The target is tRNA pseudouridine synthase A from Gemmatimonadota.

Target sequence: MAERTLQLVLHYDGSAFAGWQVQPGQRTVQGELERVLGGLCAAPVRVTGAGRTDAGVHARGQAAGITVPAHWTAEKMRRVLNDKLGGDVWVAAAFEMQPQFHARFSATGRRYSYTVGLDAGAASPFRRRWELPWDRDLDRELLAWCAERLMGRHAFYGFAVRGTAPETDDHVCEVRLARWRAVTHDDVRQLVFDVAANRFLHHMVRFLVGTMLAVASGARPKEDFPALLTAAANDEVAPPAPPAGLCLEQVDYPPDLYLEPPTV

Starting nanobody, numbered sequentially along the chain: EVQLVESGGGQVETGGSLRLSCQASGSTSGIFNMAWFRQRPGKEREFVATINLIEDTITYGSSVKGRFTISRDNAKSTVYLQMNSLKPEDTAVYYCYAQTRTSRSWGQGTQVTVSS

In silico complex, binder last:
């Protein structure tokens, strides 16, 4: 039977999920997608994600790969999935991909954002689902100082959960963007950390943010941050920042993996 | 939607130079990646160069590395392809490409002809 390889671009509210990855007895994003797709295709459909997001972590640009019968066009699949999925997962776009496309292994980069809310309204239930309320002073120059040191290649043993990667994994990630930016609109005041790399390790962004906030609030000396970038283990890292502030924003693929021809 | 307009194509002698431009318009705020592709006579379209507009990272196709340079202006909505040391095999229609999280767009193409 002829098949079609699709990329799905996903939004999800991670609050009600035990993360991306299927787990026994837990509601997960992968599990919900596989359940709905299995019903639509009358056969099991494996869903591969570009990145595993932790429990409570959101996405506006998670990429998922599926292989389905060829009568499922990208747009038809997007529409029908959105009709069947609950209100906390949404397919923003779908693309037809080359047969060799793999959502995880074909990706050349991922980008995350972490949002810290600085105004009193950040504590509202309408905001704390998406951001970390912070009612203490933060030294923004120290945040920028930490972010600058992230650029380039590092072995991130100091900022990763032990035992979640193969023992031969060198933990090297190439950070291509790391910055804190201020966002102000109406009475809302936020700091947003943007980070992009070829890959990320388990809890890595949350550990980075947790430590940067500890440094910028005066709870830790600034030298702890570069020391952790050269550490052989995560024994000294600050607790990971809460998941609610973290969003997977985008996954990059080589343009030649997309099947659509040039428009005339 | 994003609209792309290429310019700067034309005819040039072997060893010469050309600079292509691509202006993006419309819903440009979400563009994170812009690229050049080309289609040589009788060949499939091939990758030439790409720039990630958020990270400023650049990648070149092997056949053009060292001779072509991709760049952008400060507005992040326009990219350029400086083509130096041109060869007859660089003769092609050159296409601009732009990508957002949810869409991909192509330009109409501009002809580059390199004569002996």
């Amino acid at each position: 039977m002829a098949e079609r390889t699709l990329q799905l671009v996903l939004h999800y509210d991670g609050s009600a999920f035990a993360g991306w990855q299927v787990q026994p007895g837990q509601r997960t994003v992968q599990g919900e997608l596989e359940r709905v797709l299995g019903g639509l295709c009358a056969a099991p459909v494996r869903v591969t994600g570009a990145g595993r997001t932790d429990a409570g972590v959101h996405a506006r640009g998670q990429a998922a790969g599926i292989t389905v019968p060829a009568h499922w066009t990208a747009e038809k699949m997007r529409r029908v999935l959105n009709d069947k999925l609950g209100g906390d997962v949404w397919v923003a776009a779908a693309f037809e991909m080359q047969p060799q496309f793999h959502a995880r292994f074909s990706a050349t980069g991922r980008r995350y954002s972490y949002t810290v809310g600085l105004d009193a309204g950040a504590a509202s239930p309408f905001r704390r689902r998406w951001e970390l309320p912070w009612d203490r002073d933060l030294d923004r120059e120290l945040l920028a100082w930490c972010a600058e040191r992230l650029m380039g290649r590092h072995a991130f043993y100091g900022f990763a959960v032990r035992g979640t990667a193969p023992e031969t994994d060198d933990h090297v990630c190439e950070v291509r963007l790391a910055r804190w930016r201020a966002v102000t609109h109406d009475d809302v005041r936020q700091l947003v950390f943007d980070v992009a790399a070829n890959r990320f390790l388990h809890h890595m962004v949350r550990f980075l943010v947790g430590t940067m906030l500890a440094v910028a609030s005066g709870a830790r000396p600034k030298e702890d941050f570069p020391a952790l970038l050269t550490a052989a283990a995560n024994d000294e890292v600050a607790p990971p920042a809460p998941p609610a502030g973290l969003c997977l924003e985008q996954v990059d693929y080589p343009p030649d993996l997309y099947l659509e021809p040039p428009t005339v | 939607e994003v609209q792309l307009v290429e310019s700067g194509g034309g005819q040039v002698e072997t060893g010469g130079s050309l600079r292509l431009s691509c202006q993006a318009s419309g819903s440009t705020s979400g563009i994170f990646n812009m690229a050049w592709f080309r289609q040589r006579p009788g060949k499939e379209r091939e990758f030439v160069a790409t720039i990630n507009l958020i990270e400023d990272t650049i990648t070149y196709g092997s056949s053009v590395k060292g001779r072509f340079t991709i760049s952008r202006d400060n507005a992040k909505s326009t990219v350029y392809l400086q083509m130096n040391s041109l060869k007859p095999e660089d003769t092609a229609v050159y296409y601009c490409y732009a990508q957002t999280r949810t869409s991909r767009s192509w330009g109409q193409g501009t002809q580059v002809t390199v004569s002996s």

All structures and binding outcomes here are computational estimates, and none has been measured.

Trial 1 applies p.Glu55Asp/p.Gln99Tyr to the starting nanobody. Glu55, in CDR2, lies against target Arg176 and Ala196, near the like-charged Asp252, while Gln99, in CDR3, hydrogen-bonds to target Tyr258. Predicted binding is greatly reduced. The variant has no reliable bound arrangement, so neither new side chain can be placed or singled out. The starting design remains the running best.

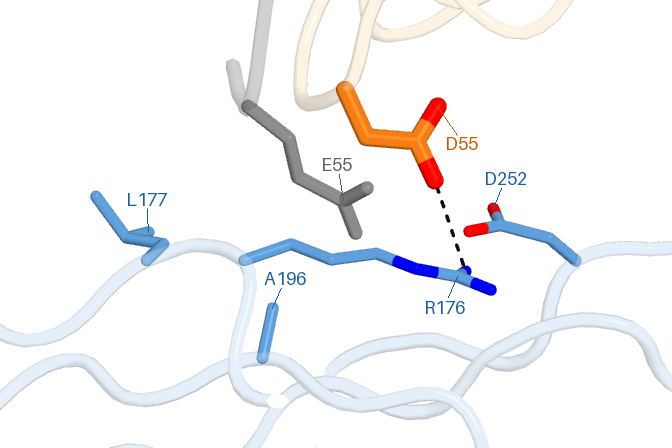
The p.Glu55Asp site beside target Arg176, Ala196 and Asp252, with the old side chain in gray, the new in orange and target residues in blue. Here and below, any dashes link polar atoms that lie close in one sampled model; the discussion ignores those that don't recur across predictions.

Trial 2 makes p.Glu55Leu/p.Arg104Trp, again replacing the glutamate beside target Arg176. Arg104, in CDR3, rests on target Phe95 and Tyr258 and forms a salt bridge with Glu260. The variant scores far below the running best and cannot be positioned with confidence. Both replacements remove a charge from beside an opposite one on the target, and either could be costly.

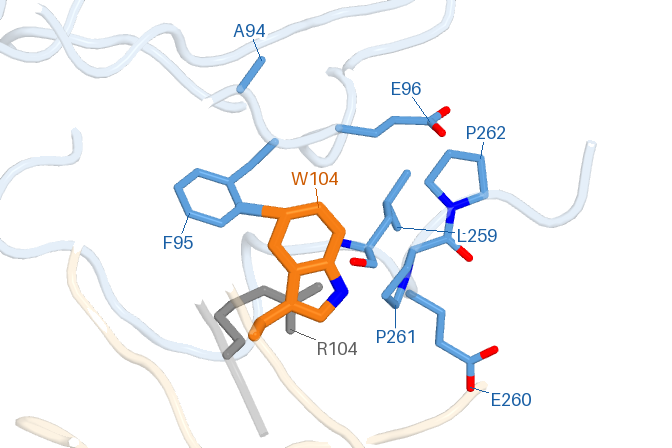
The p.Arg104Trp site with target Phe95 and Glu260.

Trial 3 pairs p.Glu55Asp/p.Arg101Leu. Besides shortening the CDR2 acid, it replaces a CDR3 arginine that bonds to the side chain and backbone of target Glu249 but sits near the positive Arg111. Predicted binding is essentially unchanged, and the pair is not kept. Asp55 retains target Arg176, and Leu101 meets Gln250. Binder Phe47 and Thr50 gain contact with target Pro255, while binder Ile54 leaves Arg111. The salt bridge appears dispensable, perhaps because nearby repulsion offsets it.

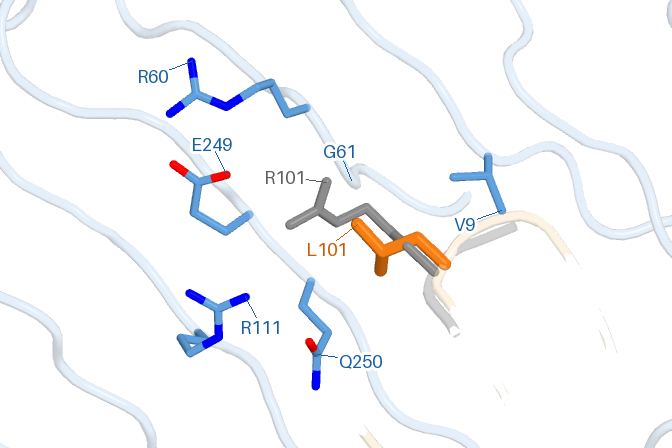
The p.Arg101Leu site with target Arg111, Glu249 and Gln250.

Trial 4 introduces p.Gln99His/p.Thr102Ile in CDR3, where Gln99 hydrogen-bonds to target Tyr258 and Thr102 covers the strand residues Ala92 and Ala93. This design is predicted to bind more weakly. Ile102 covers the same alanines, and His99 touches Tyr258 without the hydrogen bond. That missing bond is a plausible cause, although the isoleucine may contribute.

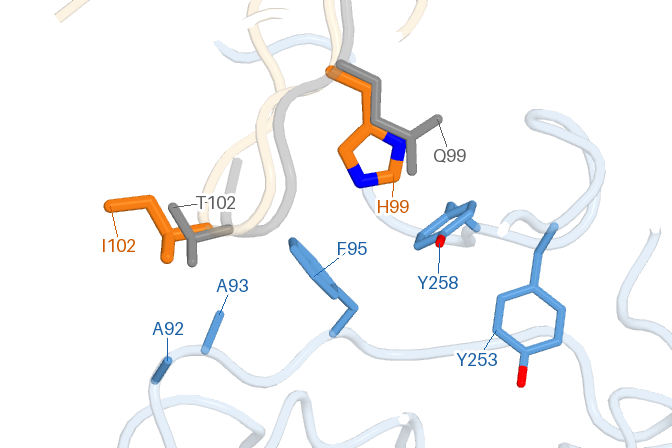
The p.Gln99His/p.Thr102Ile sites with target Ala92, Ala93 and Tyr258.

Trial 5 tests p.Thr57Phe/p.Arg101Ala. Thr57, in CDR2, touches target Arg176, and Arg101 lies between the attraction of target Glu249 and the repulsion of Arg111. Predicted binding is improved, and the variant becomes the running best. Phe57 lies against Arg176, while Ala101 only grazes target Val9, Ala93, Phe95 and Gln250. An aromatic ring offers an arginine a broad surface, and alanine ends the like-charge encounter, so either replacement may help.

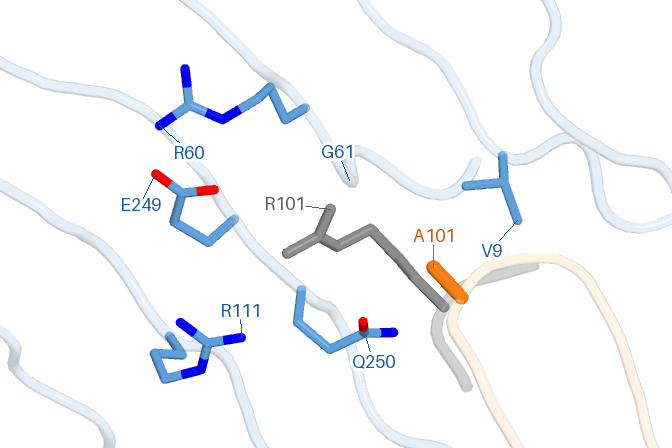
The p.Arg101Ala site with target Val9, Arg111, Glu249 and Gln250.

Trial 6 changes CDR1 with p.Phe32Leu/p.Asn33Val. Phe32 rests on target Gln250, and Asn33 brushes Asp252. The result is a large predicted loss. The new side chains keep those partners, binder Glu55 gains target Leu177, and framework Phe37 loses target Asp256. These modest shifts do not explain so large a drop, though the ring at 32 or the polar group at 33 may matter.

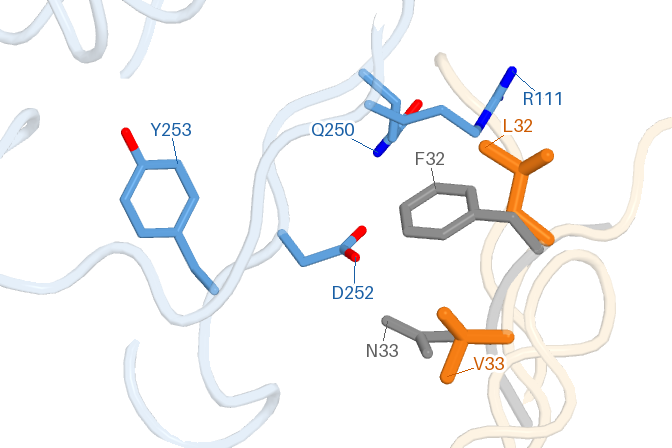
The p.Phe32Leu/p.Asn33Val sites with target Gln250 and Asp252.

Trial 7 combines p.Phe32Ser/p.Ile54Trp, replacing the ring on target Gln250 and a CDR2 side chain that contacts target Arg111. The variant underperforms the running best in silico. Ser32 hydrogen-bonds to Gln250, and Trp54 reaches both Arg111 and Arg179. The new contacts may not repay the loss of the phenylalanine, or tryptophan may be too bulky here.

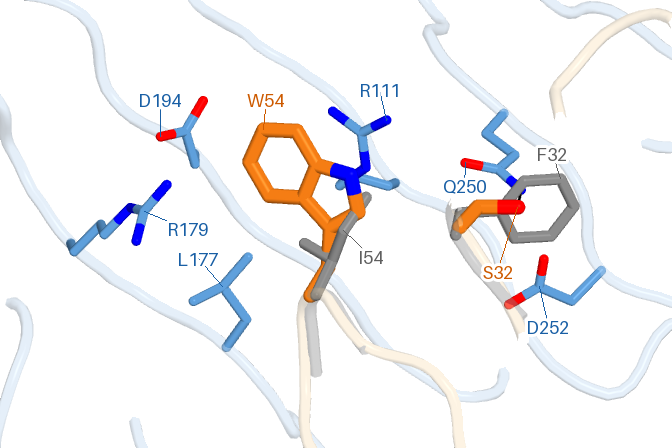
The p.Phe32Ser/p.Ile54Trp sites with target Arg111, Arg179 and Gln250.

Trial 8 makes p.Glu55Asp alone, in the design carrying Phe57 and Ala101. Here Glu55 contacts target Arg176 and Ala196. The variant is predicted to bind more tightly and becomes the running best. Asp55 keeps both partners, but it lies near target Asp252, and binder Ile54 loses its packing against Arg111, so the contacts do not explain the gain. Since aspartate is acceptable here and in trial 3, Tyr99 becomes the likelier cause of the loss in trial 1.

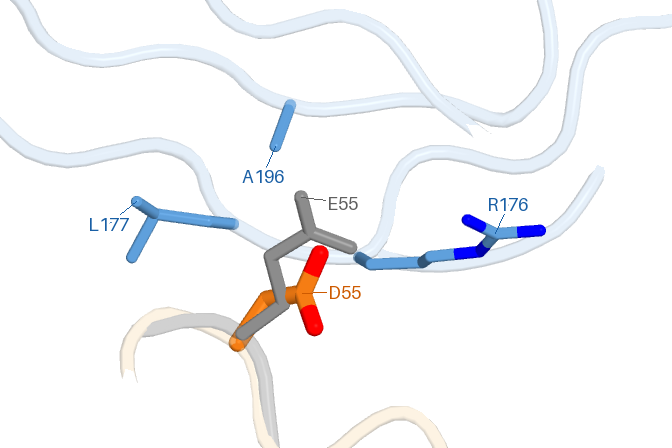
The p.Glu55Asp site with target Arg176, Leu177 and Ala196.

Trial 9 applies p.Phe57Thr/p.Gln99Val, exchanging the ring on target Arg176 for the original threonine and replacing the hydrogen-bond partner of target Tyr258. Predicted binding falls sharply, and no dependable complex emerges. Threonine is compatible with a bound complex in the starting design, so suspicion falls mainly on Val99, whose side chain cannot hydrogen-bond.

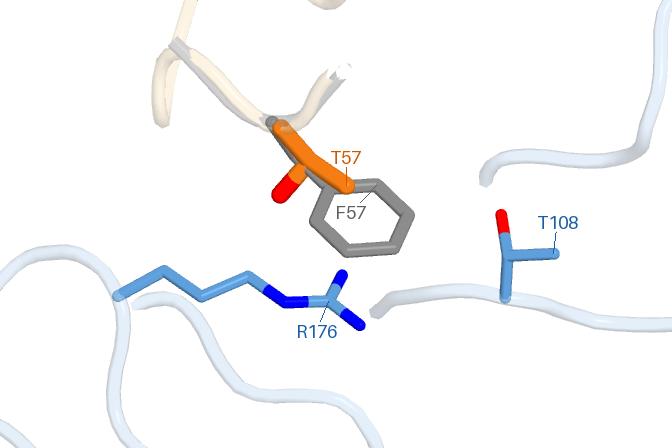
The p.Phe57Thr site with target Thr108 and Arg176, the variant laid onto the earlier design's pose.

Trial 10 introduces p.Asn33Gln/p.Tyr97Leu. Both residues face Pro255 in a target helix, Asn33 lightly from CDR1 and Tyr97 more fully from CDR3. The pair brings a predicted gain and is carried into the running best. Gln33 skims target Tyr253 and Pro255, and Leu97 only just reaches Pro255. The new packing appears elsewhere: binder Ala35 meets Pro255, Gln99 presses against target Tyr258, and Arg104 hydrogen-bonds to the Pro255 backbone. A smaller residue at 97 may let the surfaces settle closer, although the two replacements cannot be separated.

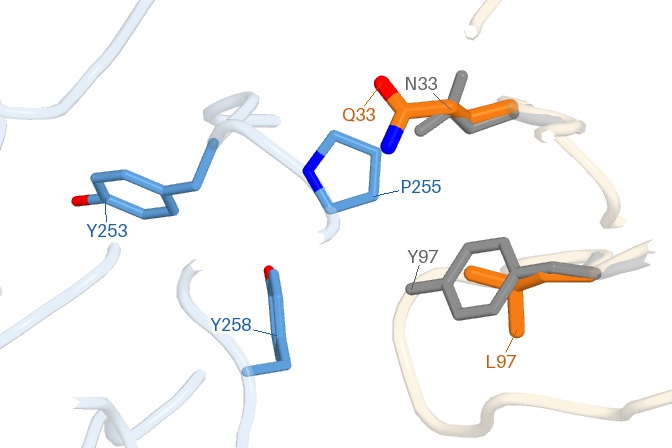
The p.Asn33Gln/p.Tyr97Leu sites with target Tyr253, Pro255 and Tyr258.

Trial 11 tests p.Ile54Thr/p.Leu97Phe. Ile54 now makes only glancing contact with target Arg111 and Leu177, as Leu97 does with Pro255. The variant scores far below the running best. Thr54 packs against Arg111, and both Phe97 and binder Gln33 bear on Pro255, but binder Ala35 loses that proline. Restoring a ring at 97 may undo the closer fit, and a polar residue at 54 may add to the cost.

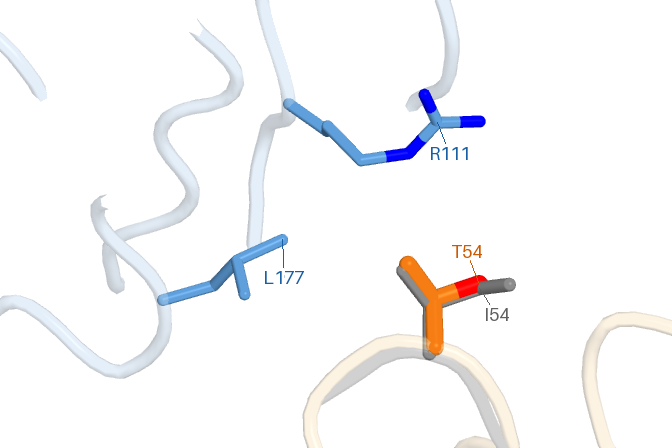
The p.Ile54Thr site with target Arg111 and Leu177.

Trial 12 makes p.Ala101Met/p.Ser103Asn in CDR3. Ala101 lightly touches target Val9, Ala93, Phe95 and Gln250, and Ser103 brushes Phe95. Predicted binding is about the same, so the running best stands. Met101 rests on Gln250, while Asn103 remains marginal. Position 101 seems to accept nonpolar side chains of different sizes without rewarding extra bulk.

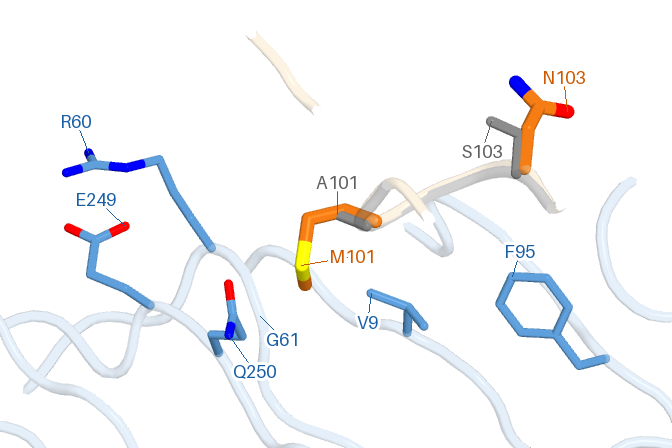
The p.Ala101Met/p.Ser103Asn sites with target Val9, Phe95 and Gln250.

Trial 13 pairs p.Gln99Leu/p.Ser103Arg. Gln99 both hydrogen-bonds to and packs against target Tyr258, whereas Ser103 hardly meets Phe95. Predicted binding is reduced. Leu99 finds no lasting target partner, and Arg103 is as peripheral as the serine. Losing the glutamine is the likelier cause, in keeping with the other variants at 99.

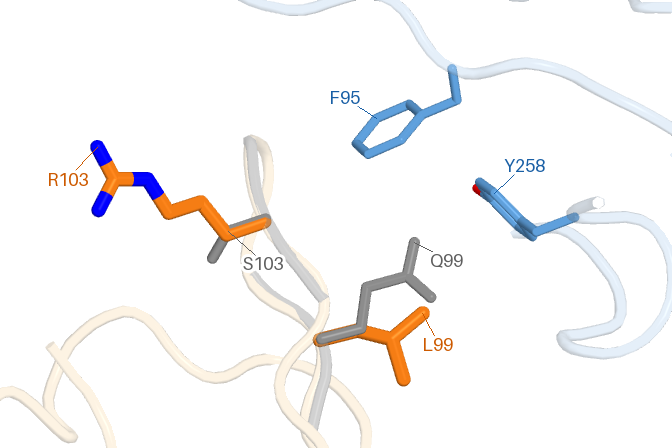
The p.Gln99Leu/p.Ser103Arg sites with target Phe95 and Tyr258.

Trial 14 applies p.Ile54Val, trimming the side chain that grazes target Arg111 and Leu177. The variant scores level with the running best and is not adopted. Val54 packs against Arg111, suggesting that either branched hydrophobic residue serves here.

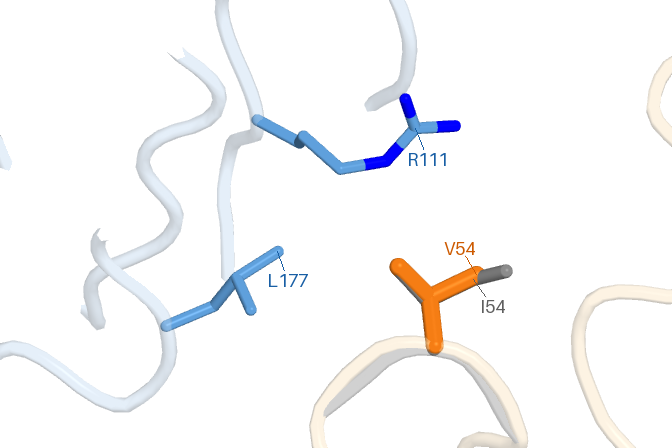
The p.Ile54Val site with target Arg111 and Leu177.

Trial 15 introduces p.Phe32Tyr, where the binder's ring now lies across target Gln250 and Asp252. Predicted binding is effectively unchanged, and phenylalanine stays. Tyr32 preserves both contacts and adds a hydrogen bond to Gln250. The ring probably does the useful work, with the new bond merely replacing bonds to water.

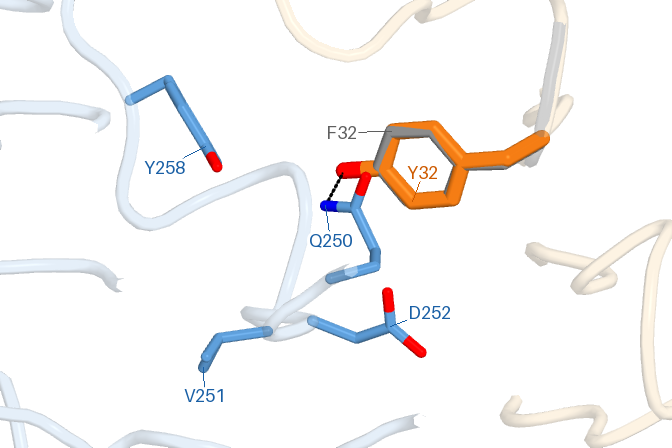
The p.Phe32Tyr site with target Gln250 and Asp252.

Trial 16 combines p.Asp55Leu/p.Leu97Gly. Asp55 sits against target Arg176 and near Asp252, and Leu97 lightly touches Pro255. The design underperforms badly in silico and yields no trustworthy pose. As in trial 2, leucine removes the acid beside Arg176, while glycine may leave a cavity or loosen the base of CDR3. Either could be responsible.

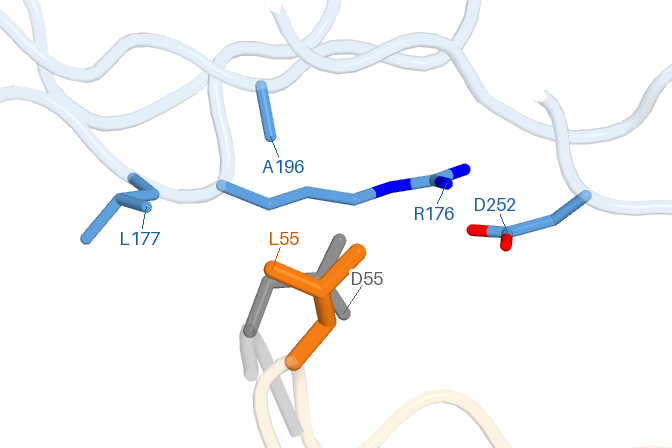
The p.Asp55Leu site with target Arg176, Ala196 and Asp252.

The overall best is the design from trial 10, carrying p.Asn33Gln/p.Glu55Asp/p.Thr57Phe/p.Tyr97Leu/p.Arg101Ala. It is predicted to bind far more tightly than the starting nanobody, with a confidently modelled interface.

Final sequence: EVQLVESGGGQVETGGSLRLSCQASGSTSGIFQMAWFRQRPGKEREFVATINLIDDFITYGSSVKGRFTISRDNAKSTVYLQMNSLKPEDTAVYYCLAQTATSRSWGQGTQVTVSS

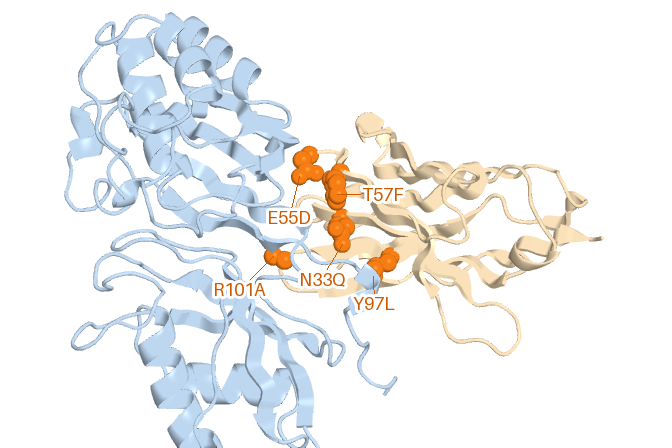
The whole final complex, with the target in pale blue, the binder in pale orange and side chains that differ from the start as orange spheres.

The predictions favor a binder that closely surrounds the target's short helix. Binder Ala35, Phe37, Phe47 and Thr50 gather on Pro255, with both phenylalanines also reaching Asp256. Alongside them, leucine at 97 with glutamine at 33 is the preferred combination. On the neighboring target loop, binder Gln99 engages Tyr258, while Arg104 spans Phe95 and Tyr258 and shares Glu260 with binder Trp106. Binder Thr102 covers target Ala92 and Ala93.

Along the target's strands, the predictions favor an aromatic residue at binder position 32 over Gln250 and Asp252, with binder Asn52 hydrogen-bonding to Asp252. Target Arg176 is best met by a short acid at 55 and a ring at 57. Isoleucine or valine suits 54, and 101 needs no charge.

The changes to avoid are replacing Gln99 or Arg104, putting leucine at 55, removing the ring at 32, using tryptophan or threonine at 54, and exchanging Leu97 for phenylalanine or glycine. All were tried only in pairs, so each warning is an inference, best supported at 99, where every variant shows a predicted loss.